# A nanobody against Arabidopsis ribonuclease 3-like protein 2

The nanobody covers a mostly helical surface on the RNase III domain of this protein, spanning the first helix and a stretch much further along the chain.

Target sequence: MEAVEKILNYKFSNKSLLKEAITHTSCTDFPSYERLEFIGDSAIGLAISNYLYLTYPSLEPHDLSLLRAANVSTEKLARVSLNHGLYSFLRRNAPSLDEKVKEFSEAVGKEDDLSVSYGGLVKAPKVLADLFESLAGAVYVDVN

Starting nanobody: EVQLVESGGGLVQAGGSLRLSCVASGITISRRTLAWYRQPPGNERDWVATIEIGRTIEADSVKGRFTVSRDNAKNTLYLQMNSLEPEDTATYYCWDYRLLIWGQGTLVTVSS

Predicted starting complex, target first:
Amino acid sequence: MEAVEKILNYKFSNKSLLKEAITHTSCTDFPSYERLEFIGDSAIGLAISNYLYLTYPSLEPHDLSLLRAANVSTEKLARVSLNHGLYSFLRRNAPSLDEKVKEFSEAVGKEDDLSVSYGGLVKAPKVLADLFESLAGAVYVDVN
Amino acid sequence: EVQLVESGGGLVQAGGSLRLSCVASGITISRRTLAWYRQPPGNERDWVATIEIGRTIEADSVKGRFTVSRDNAKNTLYLQMNSLEPEDTATYYCWDYRLLIWGQGTLVTVSS
């Protein structure tokens, strides 16, 4: 719990939201992250939309939508989760996820600093993006 | 083959200092998120400190006393432990967040 709060630079008032956000559906002992992921997807979208609106006041809506899509993609969010080590905190009972994450991590580690391969042979695991979204959702709910 | 090997543990008196090392092989640590955890006798592993690109973060219980750093040339992660207390007695582990692997651990014993 403490490690995740430090990574997010946010201290939860309701710690149960954080526990829910890091609980995969393979764990049946606590509510899993799907509802928080649902709201987190919208919260991230709004945050990015707000940033783009304020930063690029002359940009047309089509171009704003393209920029937002690039910044909330599964590939982008999965890399954020990987780079901050968020997966290690996920409560889960699903060994096949660990294998997929390890495979993706190895592929990302071989890329150069200036480009992001969409993986050729290795697709970004959805669970990594879902985890980032659920944590964002938990912060959103806890603040409001 | 990826390996993390911890060293530098030992017996130290309260108020003393130790520096732990974690030498990595099979990976390059310069751009990785790595952490120190500790397992007190008879207890679960507790998070101690994490190093990311551009920042370090520490558990409140060790903040101001422990410093995590890395030496990219030696491919080594360090934990500098100062003002040690008996409560810091534990086996200390290096952890790689991407590959989800542990080192074998190094024992630190702080006597009162």

All structures and binding changes here come from computation, not observation. Numbering is sequential along each chain, not by an antibody scheme. Mutations are always in the nanobody, and each mutant is built on and compared with the baseline, the best design so far.

## R32Y and L100D

Q: Arg32 in CDR1 has no steady target contact, while Leu100 in CDR3 rests on target Tyr87 and Ser88. Would dropping R32Y with L100D mean missing a better binder?

A: No, predicted binding falls sharply, and the mutant has no reliable placement. Putting a charge against an aromatic ring may be costly, but either mutation could be responsible.

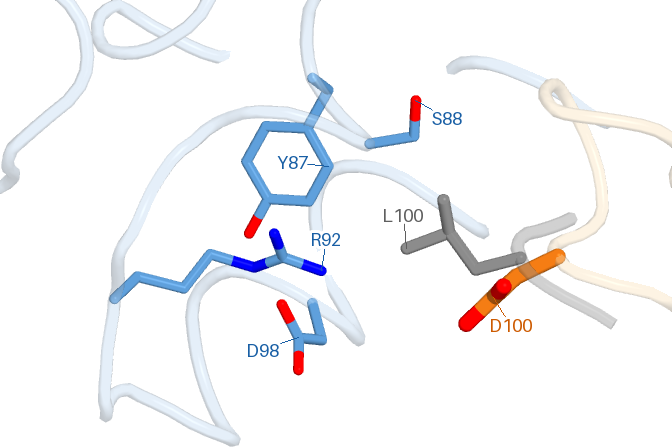
L100D near target Tyr87 and Ser88, with the old side chain gray, the new one orange and target residues blue. The close-ups each come from a single predicted structure, whose polar contacts are dashed; the text counts only contacts that most of the models share.

## R55K and R98K

Q: Arg55 in CDR2 contacts target Ile7 and hydrogen-bonds to its backbone. Arg98 in CDR3 lies against target Leu82 and Ser105 and hydrogen-bonds to Asn83. How do R55K and R98K change predicted affinity?

A: It drops steeply, leaving the pose uncertain. Lysine keeps the charge but lacks arginine's flat, hydrogen-bonding head, which may matter at either site.

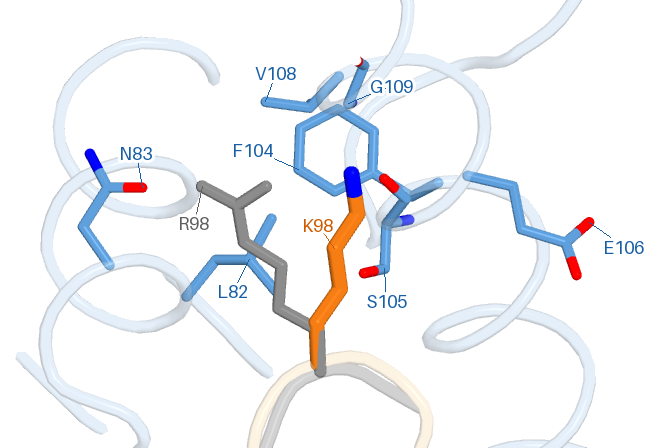
R98K, laid onto the earlier design's pose, near target Leu82, Asn83 and Ser105.

## T33V

Q: Thr33 in CDR1 hydrogen-bonds to the backbone of target Asn83. Is T33V harmful or helpful?

A: Harmful, by prediction, and no dependable pose emerges. Valine has threonine's shape without its hydroxyl, so it probably gives up the bond with nothing in return.

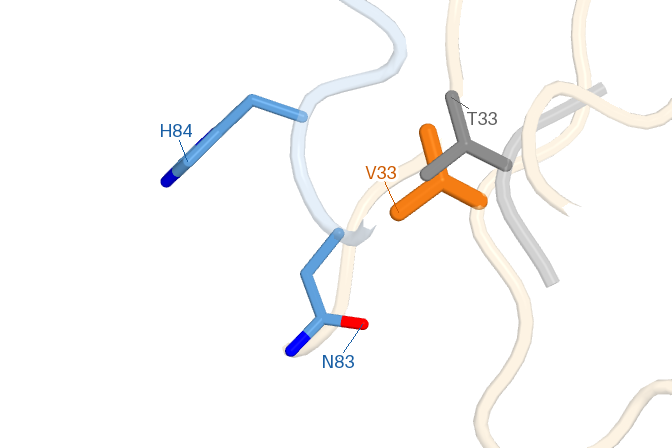
T33V beside target Asn83 and His84.

## Y97L

Q: Tyr97 in CDR3 lies across target Gly85, Ser88 and Phe89. Would skipping Y97L mean missing a better binder?

A: No, predicted binding declines and the placement becomes uncertain. Leucine may fit this surface less well in the starting design.

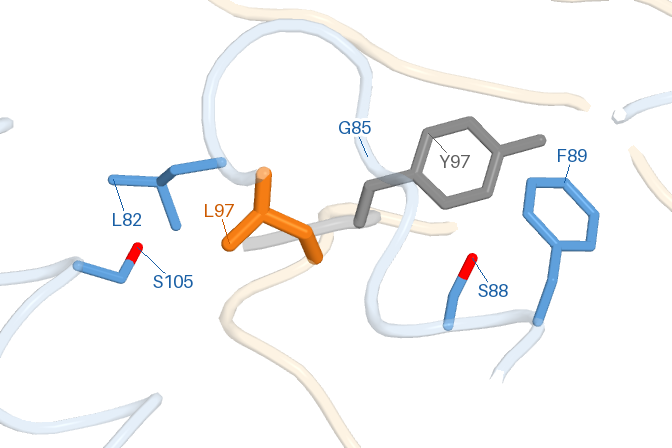
Y97L near target Gly85, Ser88 and Phe89.

## I57L

Q: Ile57 in CDR2 sits against target Lys6 and Ile7. What does I57L do to predicted affinity?

A: It rises, and this mutant becomes the baseline. Leucine touches the same residues, so the contacts leave the gain unexplained; its different branching may suit the helix better.

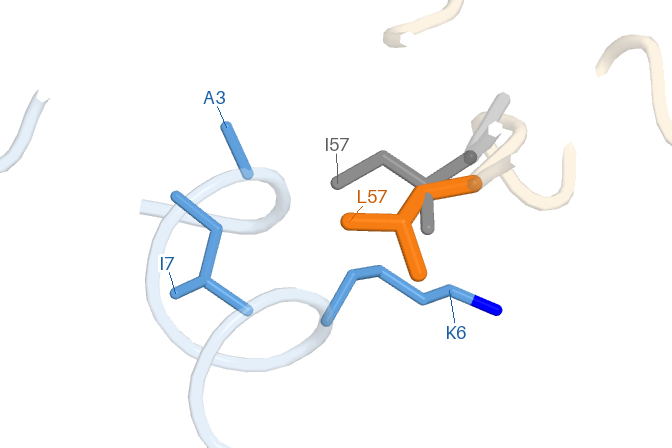
I57L with target Ala3, Lys6 and Ile7.

## L57N

Q: Leu57 now covers target Lys6 and Ile7. Does L57N hurt or help?

A: It hurts predicted binding badly, and the pose is unresolved. Asparagine is similar in size but polar, probably a poor partner for isoleucine and the hydrocarbon stem of lysine.

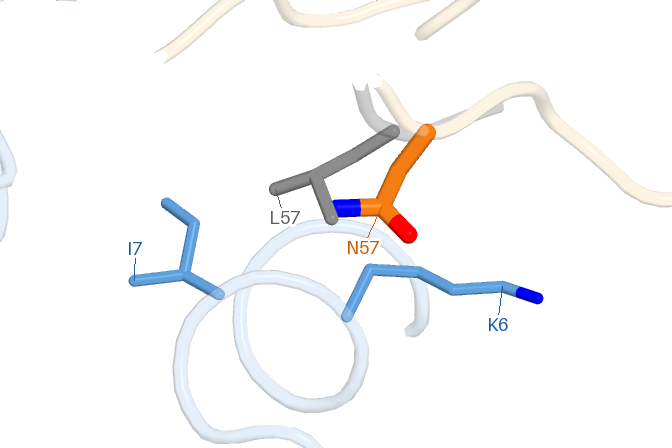
L57N beside target Lys6 and Ile7.

## T33P

Q: Thr33 still hydrogen-bonds to the backbone of target Asn83. Would leaving out T33P mean missing a better binder?

A: Yes, predicted binding improves greatly, making this the baseline. Proline rests against Asn83 without the hydrogen bond, and nanobody Arg98 loses a salt bridge to target Asp112. The ring may fit snugly or stiffen CDR1 in a way valine cannot.

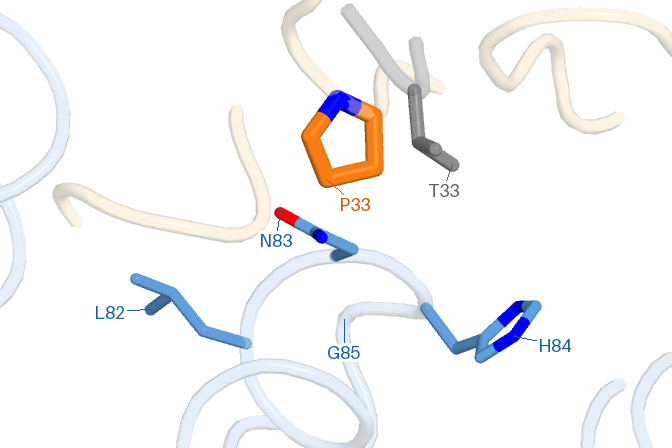
T33P near target Asn83, His84 and Gly85.

## S30K and R98W

Q: Ser30 in CDR1 has no steady partner, while Arg98 contacts target Leu82, Asn83 and Ser105. How does predicted affinity respond to S30K with R98W?

A: It rises, and both mutations join the baseline. Lys30 finds no steady partner either. Trp98 hydrogen-bonds to the Leu82 backbone and covers Leu82, Ser105 and Gly109. Its broad ring is a plausible source of the gain, though neither mutation is tested alone.

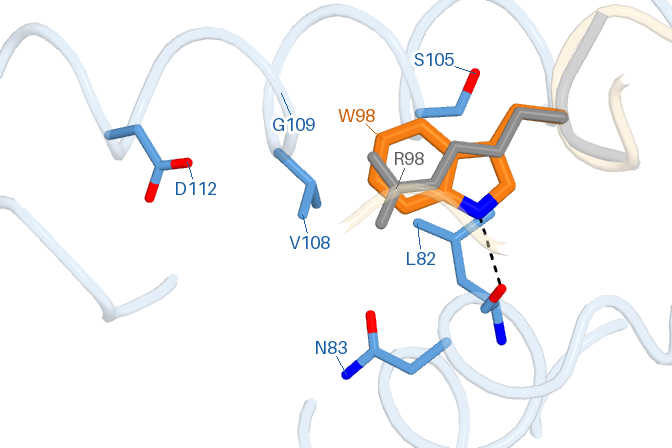
R98W among target Leu82, Ser105 and Gly109.

## W98R and L99N

Q: Trp98 covers target Leu82, Ser105 and Gly109, and neighbouring Leu99 now leans on target Lys102. Is W98R with L99N harmful or helpful?

A: Harmful, according to the prediction. Arg98 regains its bonds to Asn83 and Asp112 but misses Gly109, Asn99 only grazes Lys102, and nanobody Tyr97 leaves target Ser88. Lost nonpolar packing, from either mutation, may outweigh the restored salt bridge.

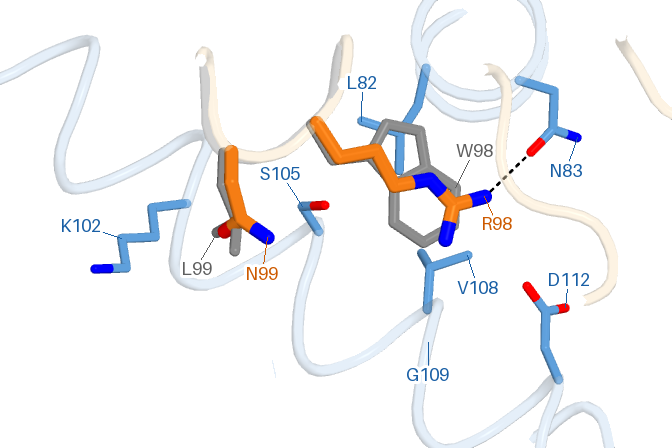
W98R and L99N near target Leu82, Asn83, Lys102 and Asp112.

## R31G

Q: Arg31 in CDR1 just brushes target Val108. Would dropping R31G mean missing a better binder?

A: No, predicted binding is about the same, so the baseline stands. Glycine has no steady contact, suggesting that the arginine contributes little.

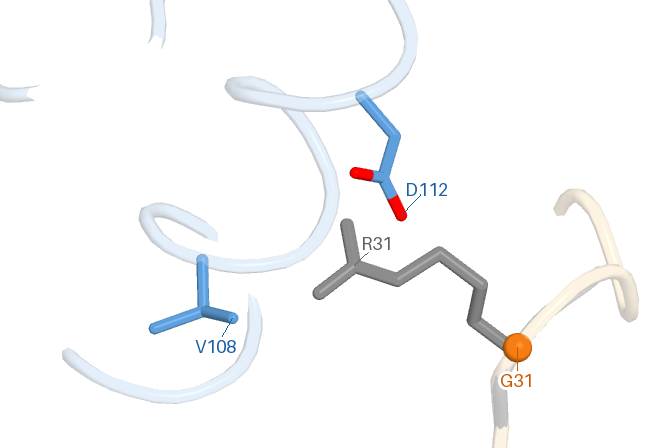
R31G near target Val108 and Asp112.

## Y97F

Q: Tyr97 contacts target Gly85, Ser88 and Phe89. What happens to predicted affinity with Y97F?

A: It holds steady, and Tyr97 stays. Phenylalanine keeps Gly85 and Phe89 but loses Ser88, so the hydroxyl seems dispensable.

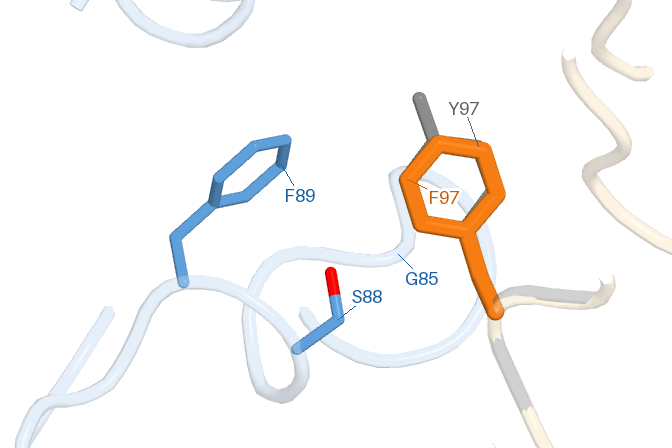
Y97F with target Gly85, Ser88 and Phe89.

## K30H

Q: Lys30 makes no steady target contact. Is K30H harmful or helpful?

A: Neither, in the model, and Lys30 stays. Histidine also lacks a partner, suggesting no particular need for lysine here.

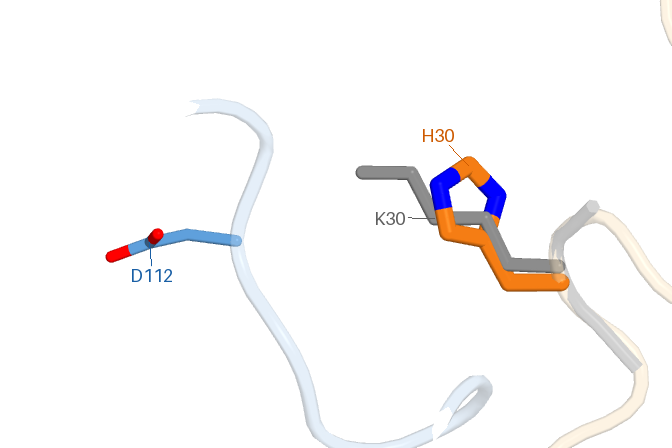
K30H near target Asp112.

## E58D

Q: Glu58 in CDR2 now only grazes target Lys6. Would omitting E58D mean missing a better binder?

A: No, predicted binding hardly moves, and Glu58 stays. Asp58 hydrogen-bonds to Lys6 through its own backbone, a contact that needs no particular side chain.

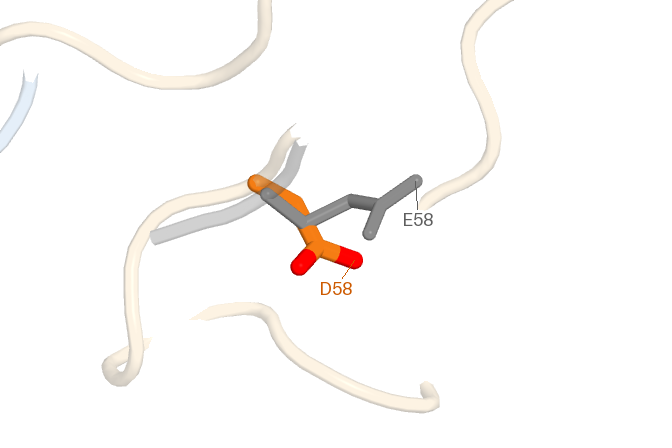
E58D, with no target residue close enough to be drawn.

## Y97R

Q: Tyr97 still spans target Gly85, Ser88 and Phe89. How does Y97R affect predicted affinity?

A: It is about level, so the baseline stands. Arginine covers the same residues and hydrogen-bonds to Ser88, while nanobody Arg31 bonds to the target Val108 backbone and Pro33 reaches target His84. Its long stem may stand in for the ring, but the extra contacts bring no clear gain.

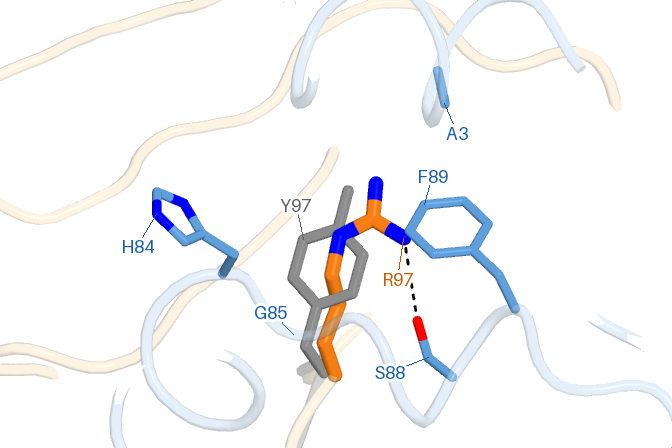
Y97R near target Gly85, Ser88 and Phe89.

## E52D and L100F

Q: Glu52 in CDR2 touches and hydrogen-bonds to target His84, and Leu100 rests on target Tyr87 and Ser88. Is E52D with L100F harmful or helpful?

A: Neither, as predicted, and neither is kept. Asp52 holds the bond with less packing, and Phe100 extends to target Asp98 and Lys102. Meanwhile, nanobody Arg55 loses a hydrogen bond to His84 and Tyr97 leaves Ser88. Gains and losses may cancel.

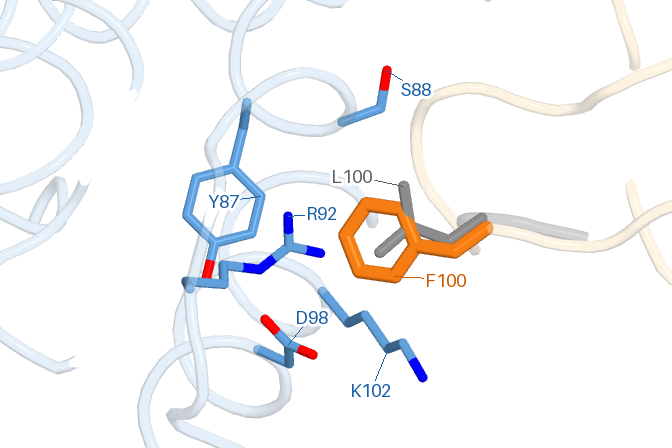
L100F among target Tyr87, Ser88, Asp98 and Lys102.

## E58Y

Q: Glu58 makes only glancing contact with target Lys6. Would skipping E58Y mean missing a better binder?

A: No, predicted binding is much the same, and Glu58 stays. Tyrosine also just brushes Lys6, so this side chain seems peripheral. Nanobody Lys63 no longer sits near the like-charged Lys6, without evident benefit.

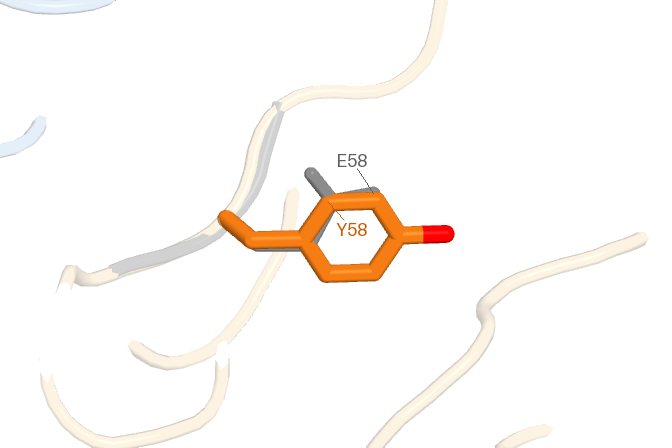
E58Y, with no target residue near enough to show.

## P33N

Q: Pro33 nestles against target Asn83 and Gly85. How does P33N change predicted affinity?

A: It falls sharply. Asparagine restores the hydrogen bond to the Asn83 backbone and touches His84, but nanobody Arg55 loses its bond to His84, and Trp98 trades target Gly109 for Val108. Proline's shape or rigidity seems worth more than the bond.

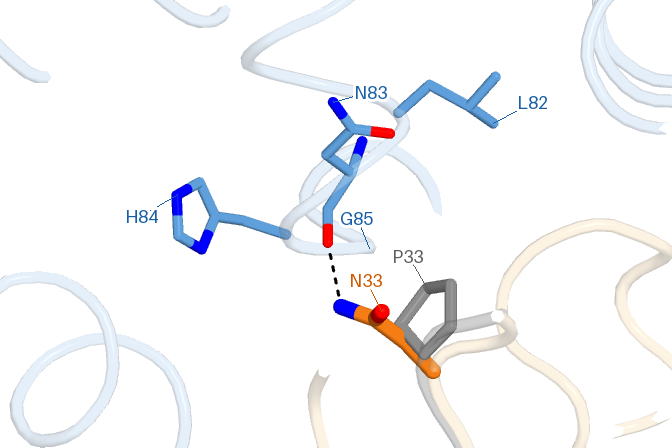
P33N beside target Asn83, His84 and Gly85.

## L57M and Y97T

Q: Leu57 covers target Lys6 and Ile7, and Tyr97 covers target Gly85, Ser88 and Phe89. Is L57M with Y97T harmful or helpful?

A: Neither, by prediction, so the baseline stands. Methionine keeps leucine's contacts, while threonine no longer reaches Phe89. Nanobody Pro33 gains target His84, and Trp98 loses target Gly109. Both sites seem tolerant here, though opposing effects could cancel.

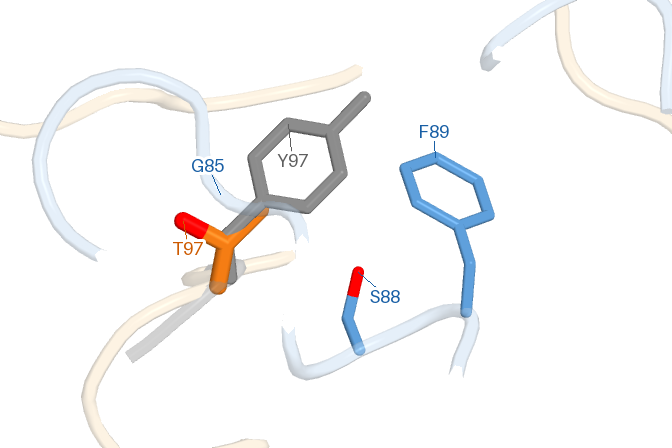
Y97T near target Gly85, Ser88 and Phe89.

## The best design

The best design carries S30K, T33P, I57L and R98W. It has a confidently modelled interface and is predicted to bind far better than the start.

Final sequence: EVQLVESGGGLVQAGGSLRLSCVASGITIKRRPLAWYRQPPGNERDWVATIEIGRTLEADSVKGRFTVSRDNAKNTLYLQMNSLEPEDTATYYCWDYWLLIWGQGTLVTVSS

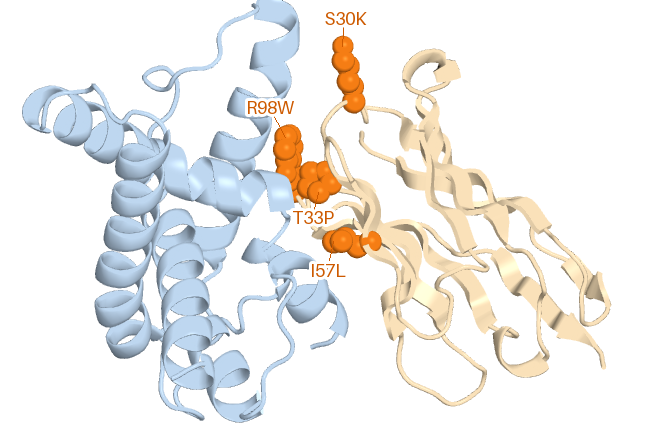
The final complex, with the target pale blue, the nanobody pale orange and the changed side chains as orange spheres.

## What this target wants

The predictions favor proline at nanobody position 33, against target Asn83 and Gly85, and a nonpolar side chain at 57, against target Lys6 and Ile7, with leucine ahead of isoleucine. They also favor tryptophan at 98 over target Leu82, Ser105 and Gly109, though that gain comes together with S30K.

Nanobody Glu52 and Arg55 supply hydrogen bonds to target His84, and Leu99 and Leu100 add nonpolar packing. Framework Trp47 and Asp60 hold the first helix, and Trp95 touches target Ser88, but these three are untested. Positions 30, 31 and 58 appear permissive. So does 97 in the improved design, although leucine there lowers predicted binding in the starting one.

The predictions argue against valine or asparagine at 33 and asparagine at 57. The pairs R32Y with L100D, R55K with R98K, and W98R with L99N are also disfavored, without any one mutation taking the blame. Overall, the modelled surface seems to reward close fit more than added hydrogen bonds or salt bridges.